# Shaping a minibinder against a bacterial phosphatase domain

The target is a tyrosine-specific protein phosphatase domain-containing protein from Rhodobacterales, possibly just one domain of it. The starting binder has 87 residues and four helices. All structures and binding outcomes here are computational estimates, with nothing measured.

Target sequence: MFSISWIPIEKKNLLGVSQFPGKNLNNFFDLTLFAKDLEIINKQKIKLIVSLLPDIELNKLGFDDFIWSKEEIEYIKFPIDDFGVPSNNKFDELKELISTIKKNLILSNPVLIHCNGGKGRSGMIAALVLKAMKEKDTIKKVRENVVGAIETEEQETFVENWI

Starting binder: MSSSGKFSPEELRELAKEFAEDFARLSEEERDELAELIDRAGNDADAQYRAVREFLSRRPNAAEDIKFNERFVRLIEAQRERRAALQ

Predicted complex (target, then binder):
């Protein structure tokens, strides 16, 4: 079931991680469950949603286009292949994404990052954000707050090597 | 998502938002029960419809539930159409 795992920064719960909103137990998009998950997202006053899902994964979930367009919530796509890391040709875009997330966190705007399961890719990006915020032991901190986060050695190595 | 159906992505989003507001008016226990019933119905929109109708029929506030039911019927219709377009 959908829930937001918060990773505290200076004792504030502003950086959240979750699975794909509206995903049912059959790993398929359900509009009714999405409405329930949207209630949770709205209640948390989230200002920025970051989706890490490629279009091919959205198609497998039974969802070919999804719009978070509301005046109160900004929506950014940064596709990362399942069990993968950002491609080298997207590093400038990744820096821009991390900068945008930082700006929201500094302004005390809650941010939600999701992939399919809310663990591997989402955990990796959350750890990069923590590094940009000058947090220590970022992989450990993410894993303490997000069960099973950062699923592969490649994802761990990417976080460790990211400047 | 609305490739050839009568619901645009924006309309689906608004339907979901309206239902989220209805969903929020339930107690926490009722929300959990309804979500579990929907999830157990799997990807079968007709089974979801039956489960939610049965759930609503047990509630004591018929006036509030009439509007809830009307919005839910629209949501289920949208879901049925969306899933048919994916086949």
């Amino acid at each position: 079931m959908f829930s937001i795992s918060w990773i505290p920064i200076e004792k504030k719960n502003l950086l959240g991680v979750s699975q794909f909103p509206g995903k049912n137990l059959n790993n398929f998009f359900d509009l009714t469950l999405f409405a329930k998950d949207l209630e949770i997202i709205n209640k948390q006053k989230i200002k920025l949603i970051v989706s890490l899902l490629p279009d091919i994964e959205l198609n497998k979930l039974g969802f070919d286009d999804f719009i978070w367009s509301k005046e109160e919530i900004e929506y950014i796509k940064f596709p990362i292949d399942d069990f993968g890391v950002p491609s080298n040709n997207k590093f400038d875009e990744l820096k821009e994404l991390i900068s945008t997330i930082k700006k929201n966190l500094i302004l005390s705007n809650p941010v939600l990052i999701h992939c399919n399961g809310g663990k591997g890719r989402s955990g990796m990006i959350a750890a990069l954000v923590l590094k940009a915020m000058k947090e220590k032991d970022t992989i450990k901190k993410v894993r303490e707050n997000v069960v099973g986060a950062i699923e592969t050695e490649e994802q761990e190595t990417f976080v460790e090597n990211w400047i | 998502m609305s490739s050839s159906g009568k619901f645009s992505p924006e309309e689906l989003r608004e339907l979901a938002k309206e239902f989220a507001e209805d969903f929020a008016r339930l107690s926490e226990e009722e929300r959990d029960e309804l979500a579990e019933l929907i999830d157990r119905a799997g990807n079968d929109a007709d089974a979801q419809y039956r489960a939610v109708r049965e759930f609503l029929s047990r509630r004591p506030n018929a006036a509030e539930d009439i509007k809830f039911n009307e919005r839910f019927v629209r949501l289920i219709e949208a879901q049925r159409e969306r899933r048919a377009a994916l086949q």

Binder helices 1 and 2 lie along the target helix containing T32, A35 and K36. Helix 3 reaches target D30, helix 4 runs past target F29, D30, L31 and G62, and a binder loop meets target N24 and F28. Each candidate makes substitutions in the current lead and is compared with it.

## 1. L86A

Problem: Binder L86, near the end of helix 4, rests against target G62. What happens with alanine there?

Solution: The candidate is predicted to bind much more weakly, so the starting design stays. No reliable bound structure emerges. Leucine may help seat the helix end in this design, though so small a contact hardly explains the drop.

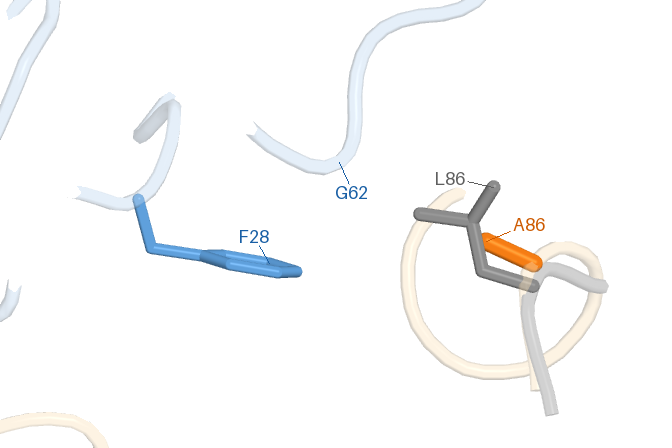
L86A overlaid on the earlier pose near target F28 and G62, with the old side chain gray, the new one orange and target residues blue. Only one of the repeated predictions is pictured each time, with dashes for its possible hydrogen bonds; the discussion ignores those that don't recur across predictions.

## 2. A24R/K67E/R83W

Problem: Binder A24 touches target E39, and binder K67 has no steady partner. Binder R83 salt-bridges to target D30 and hydrogen-bonds to the target's F29 backbone. How does A24R/K67E/R83W fare?

Solution: It is predicted to bind more tightly and becomes the current lead. R24 still touches target E39, and E67 stays unengaged. W83 keeps the backbone bond and lies against target D30, while binder N43 gains contact with target N26. Tryptophan's broad ring may suit this loop, but no single substitution can take the credit.

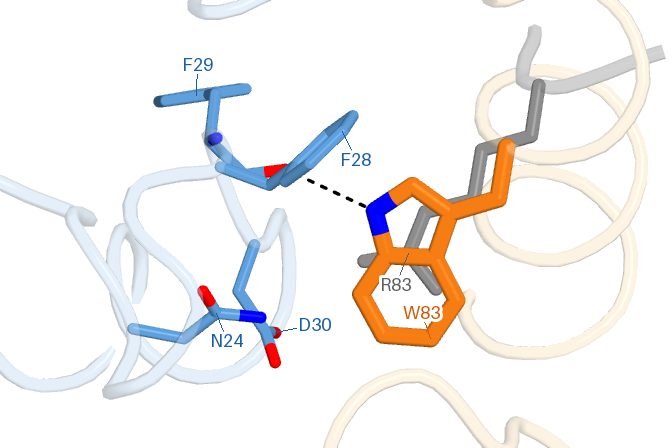
R83W beside target N24, F28, F29 and D30.

## 3. L75K

Problem: Binder L75 in helix 4 sits against target L31 and T32. What does lysine do here?

Solution: Much weaker binding is predicted, with no dependable placement, and the lead stands. Burying a charge against the target's leucine is probably costly.

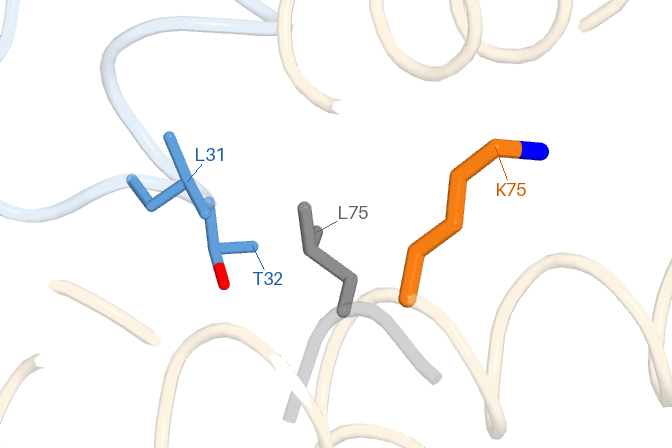
L75K overlaid on the earlier pose near target L31 and T32.

## 4. Q48M/F72M

Problem: Binder Q48 in helix 3 hydrogen-bonds to target D30 and T32, and binder F72 touches that same threonine. What if both become methionine?

Solution: The pair is predicted to bind far more weakly and is dropped. Its position on the target is uncertain. Methionine cannot replace glutamine's hydrogen bonds and is floppier than phenylalanine, so either change could be responsible.

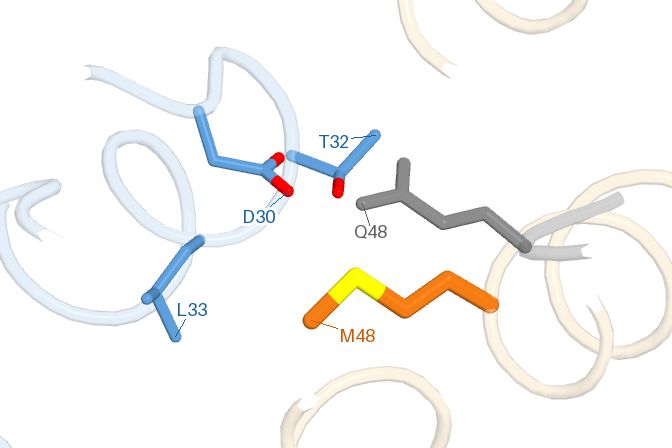
Q48M beside target D30, T32 and L33.

## 5. R13K/I76P

Problem: Binder R13 in helix 1 contacts target I67, while binder I76 in helix 4 only grazes target T32. What follows from R13K/I76P?

Solution: Predicted binding is much weaker, with no trustworthy pose, so the lead is unchanged. Lysine preserves the charge, whereas proline tends to break helices. That makes I76P the likelier culprit, though it is not tested alone.

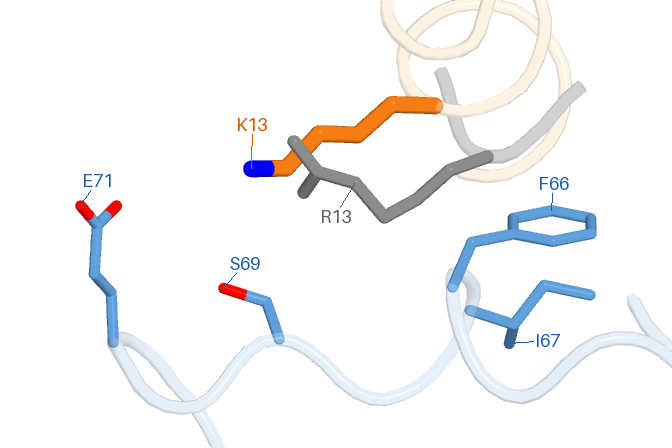
R13K overlaid on the earlier pose near target F66, I67, S69 and E71.

## 6. R82Q/L86V

Problem: Binder R82 leans on target F29 and hydrogen-bonds to the target's G62 backbone. Binder L86 touches target F28 and G62. How do glutamine and valine compare?

Solution: This candidate is predicted to bind more weakly and is set aside. V86 keeps leucine's partners, and Q82 keeps the backbone bond but leaves target F29. Elsewhere, binder L12 shifts from target F66 to I67, and binder F23 reaches target T32. Losing arginine's long surface against the F29 ring may contribute.

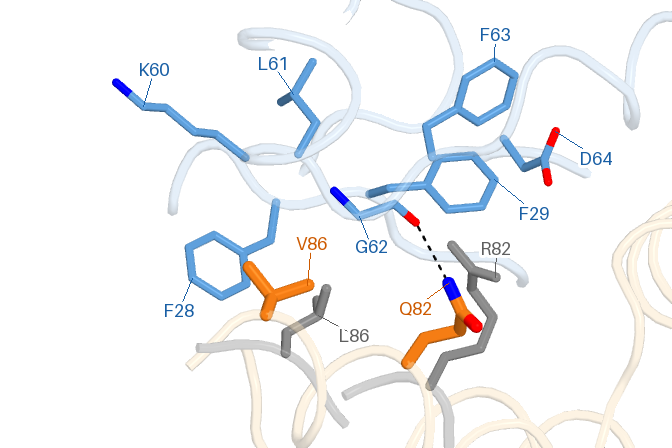
R82Q and L86V beside target F28, F29 and K60 through D64.

## 7. F19I/A20W

Problem: In helix 1, binder F19 covers target T32 and A35, and binder A20 meets target A35, L38 and E39. What does F19I/A20W bring?

Solution: The lead stays, as the candidate is predicted to bind much more weakly and finds no settled pose. Tryptophan may crowd the target helix, or isoleucine may cover less of it than phenylalanine does.

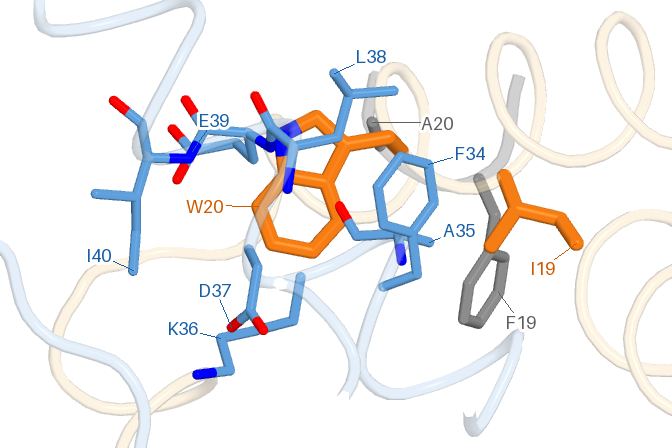
F19I and A20W overlaid on the earlier pose near target F34 through I40.

## 8. E28K/G42A/N43L

Problem: Binder E28 has no steady target contact. In the binder loop, G42 brushes target N24, N26 and D30, while N43 hydrogen-bonds to target N24 and touches N26. How does E28K/G42A/N43L compare?

Solution: It is predicted to bind far more weakly, lacks a reliable pose and is discarded. Leucine's side chain cannot hydrogen-bond to the target's asparagines, and replacing glycine may strain the loop. These effects cannot be separated from the charge reversal.

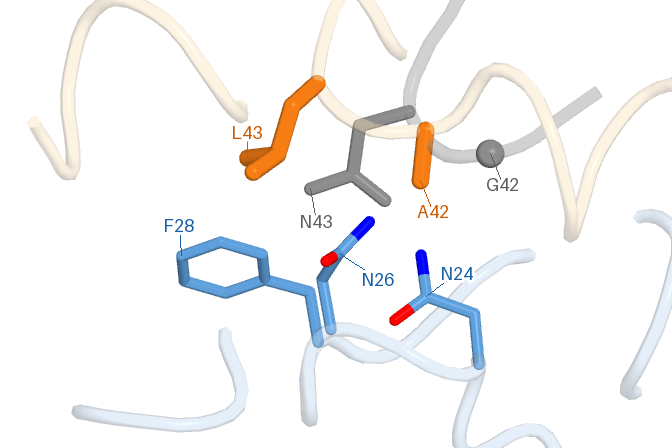
G42A and N43L beside target N24, N26 and F28.

## 9. F72P/Q79N

Problem: Binder F72 touches target T32. Binder Q79 nestles against target D30 and L31, hydrogen-bonding to D30 and the L31 backbone. What does F72P/Q79N do to helix 4's hold?

Solution: The prediction is much weaker binding, with no convincing complex, and neither substitution is kept. Proline may kink the helix, and the shorter asparagine may fall short of glutamine's partners.

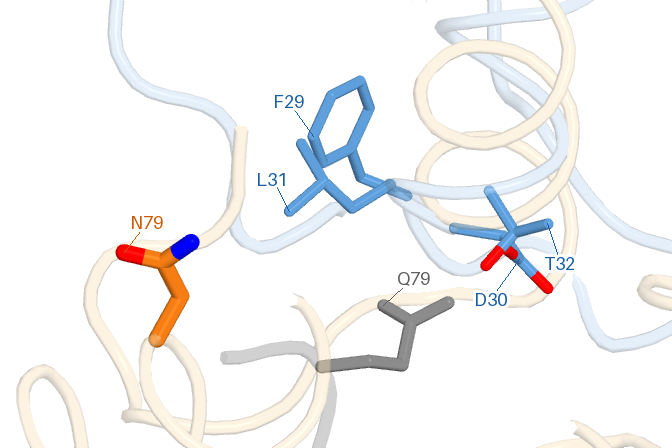
Q79N overlaid on the earlier pose near target F29, D30, L31 and T32.

## 10. R31A

Problem: Binder R31 in helix 2 sits near target K43, another positive charge. What is the effect of alanine?

Solution: R31A is predicted to bind much more weakly, so arginine stays. A31 just brushes target K36, binder D32 gains a salt bridge to that lysine, and binder Q48 loses its hydrogen bond to target T32. These shifts do not readily explain so large a loss. Arginine may be useful because the target's acidic E39 is also nearby.

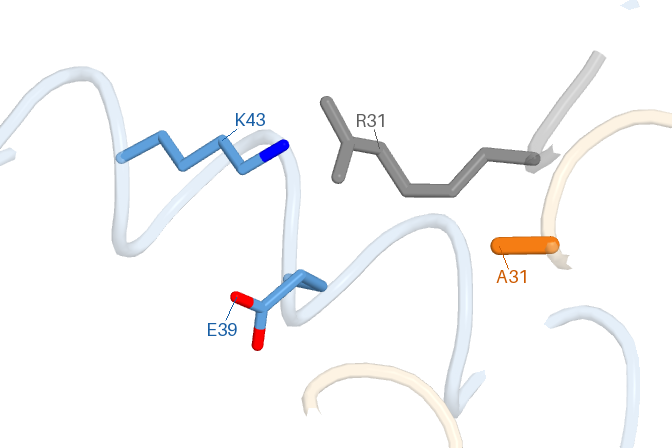
R31A beside target E39 and K43.

## 11. A20L/R40A

Problem: Binder A20 meets target A35, L38 and E39, while binder R40 has no steady partner. What comes of A20L/R40A?

Solution: Tighter binding is predicted, making this the current lead. L20 contacts target L31, A35 and I67, and A40 stays unengaged. Helix 1 resettles: A16 and F19 reach target L31, P9 and L12 leave target F66, and R13 trades target I67 for a salt bridge with D64. Leucine plausibly fills a hydrophobic patch without tryptophan's bulk, though R40A may also contribute.

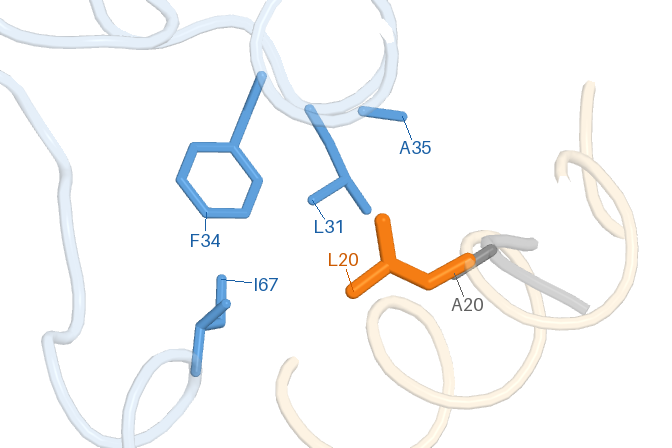
A20L near target L31, F34, A35 and I67, with the old binder overlaid on the new pose.

## 12. N43K

Problem: Binder N43 now touches target N26 and F28, with a backbone hydrogen bond to N26. How does lysine fit?

Solution: The substitution is predicted to bind much more weakly and is not kept. K43 only skims target N26, and binder K17 ends up near the like-charged target K70. A long, charged side chain probably fits poorly where the loops meet.

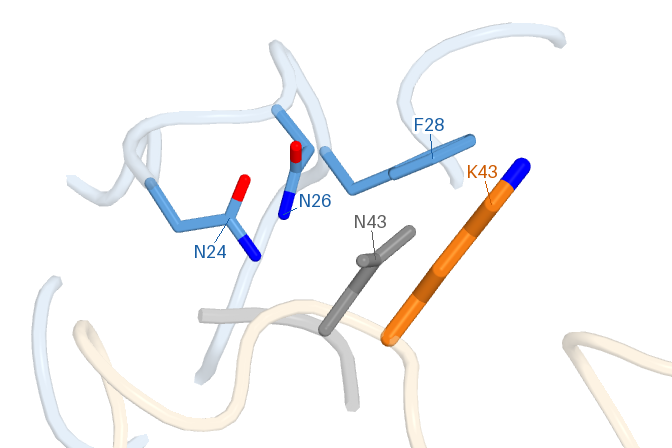
N43K beside target N24, N26 and F28.

## 13. R24S/L34N/Q79N

Problem: Binder R24 now salt-bridges to target E71, and binder L34 touches target T32. Binder Q79 contacts target D30 and hydrogen-bonds to the L31 backbone. What does R24S/L34N/Q79N yield?

Solution: Binding is predicted to be far weaker, with no credible pose, and the lead holds. A charge, a hydrophobic side chain and glutamine's reach disappear together. Both candidates containing Q79N fare poorly, but neither isolates it.

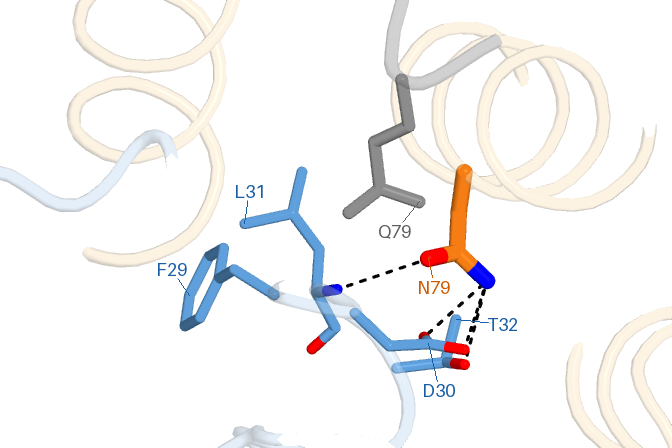
Q79N beside target F29, D30, L31 and T32.

## 14. W83Q

Problem: Binder W83 lies against target F28 and D30 and hydrogen-bonds to the F29 backbone. How does glutamine perform?

Solution: W83Q is predicted to bind much more weakly, so tryptophan remains. Q83 touches only target F28. Binder N43 also loses its backbone bond to target N26, and binder Q48 its bond to target D30. Like the original arginine, tryptophan offers reach and a hydrogen-bond donor, which may steady the neighboring contacts.

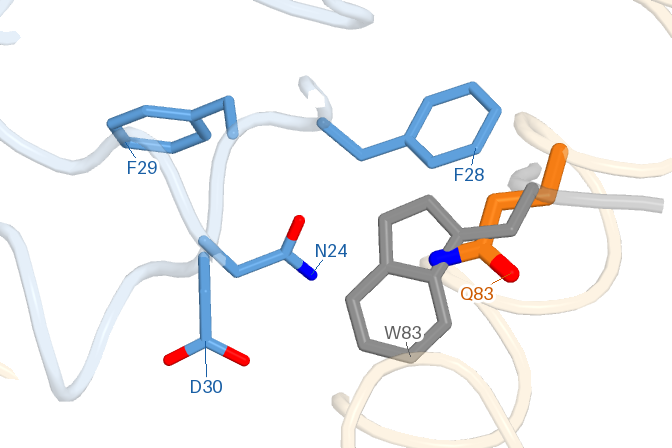
W83Q beside target N24, F28, F29 and D30.

## 15. F23V/L86Q

Problem: Binder F23 covers target A35 and K36, while binder L86 touches target F28 and K60. What happens with F23V/L86Q?

Solution: Both are dropped, since the candidate is predicted to bind far more weakly and cannot be placed reliably. Valine may leave a gap over the target helix, although glutamine's share of the loss is unknown.

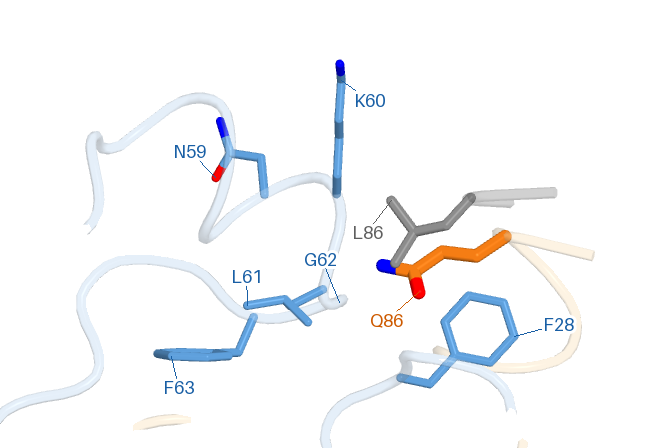
L86Q beside target F28 and N59 through F63.

## 16. L12Y

Problem: Binder L12 in helix 1 no longer has a steady target contact. What does tyrosine change?

Solution: L12Y is predicted to bind more tightly and takes over as the current lead. Y12 lightly touches target F29 and D64. Binder R82 stops resting against target G62, and binder K17 approaches target K70. The larger ring may fill out the interface edge, but these contacts do not clearly explain the gain.

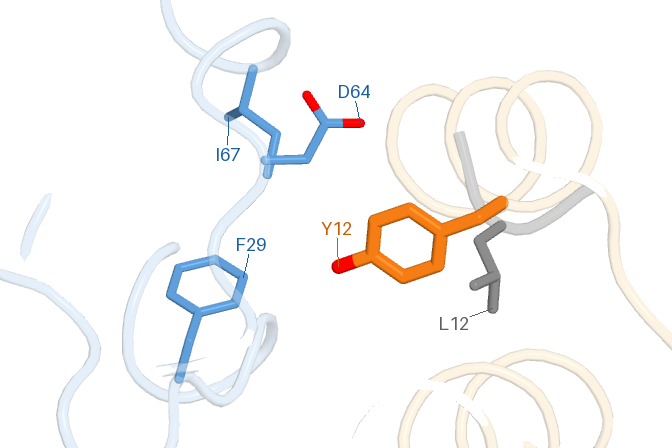
L12Y beside target F29, D64 and I67.

## 17. R13A/F23N

Problem: Binder R13 touches target D64 and F66, salt-bridging to D64. Binder F23 covers target A35 and K36. How does R13A/F23N fare?

Solution: Much weaker binding is predicted, with no dependable pose, and the lead is retained. Losing either the charge pair or the aromatic cover could loosen helix 1.

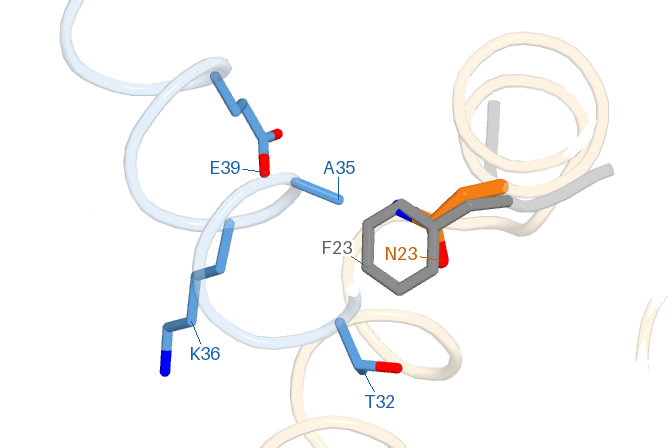
F23N beside target T32, A35, K36 and E39.

## 18. N43S/L86A

Problem: Binder N43 touches target N26 and F28, while binder L86 now only grazes target N59, L61 and G62. What results from N43S/L86A?

Solution: The pair is predicted to bind more tightly and becomes the current lead. S43 keeps those contacts and adds a hydrogen bond to target N24 and a backbone bond to N26. A86 touches target K60, and binder W83 gains contact with target F29. Small, polar serine plausibly lets the loops nestle together, though its effect is not isolated. L86A alone fares very poorly in the starting design, so its effect seems to depend on the surrounding sequence.

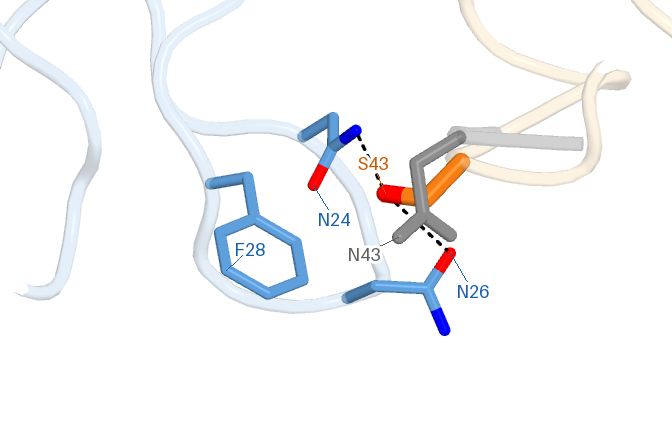
N43S beside target N24, N26 and F28.

## What this target wants

The best design carries L12Y/A20L/A24R/R40A/N43S/K67E/R83W/L86A. It is predicted to bind much more tightly than the start, with a confidently modelled interface.

Final binder: MSSSGKFSPEEYRELAKEFLEDFRRLSEEERDELAELIDAAGSDADAQYRAVREFLSRRPNAAEDIEFNERFVRLIEAQRERWAAAQ

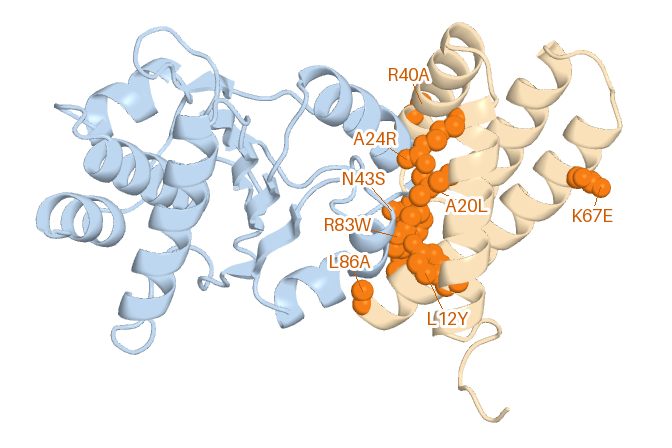
The final complex, with the target pale blue, the binder pale orange and side chains that differ from the start as orange spheres.

The predictions favor hydrophobic cover over target L31, T32, L33 and A35, supplied by binder F19, L20, F23, L34, I38 and L75. At the target loop from N24 to D30, they favor a small polar residue at binder position 43, tryptophan at 83, and glutamines at 48 and 79 to hydrogen-bond with target D30 and the L31 backbone. Binder R82 holds the target's G62 backbone, and tyrosine is preferred to leucine at binder position 12.

Around the rim, the favored design pairs opposite charges: binder R13, R24 and R31 meet target D64, E71 and E39, and binder D32 meets target K36. Many of these preferences rest on grouped substitutions, so individual contributions remain uncertain.

The predictions argue against lysine at binder positions 43 and 75, alanine at 31 and glutamine at 83. More tentatively, they disfavor proline in helix 4, tryptophan at 20, a shorter side chain at 79, and losing the aromatic rings at 19, 23 and 72.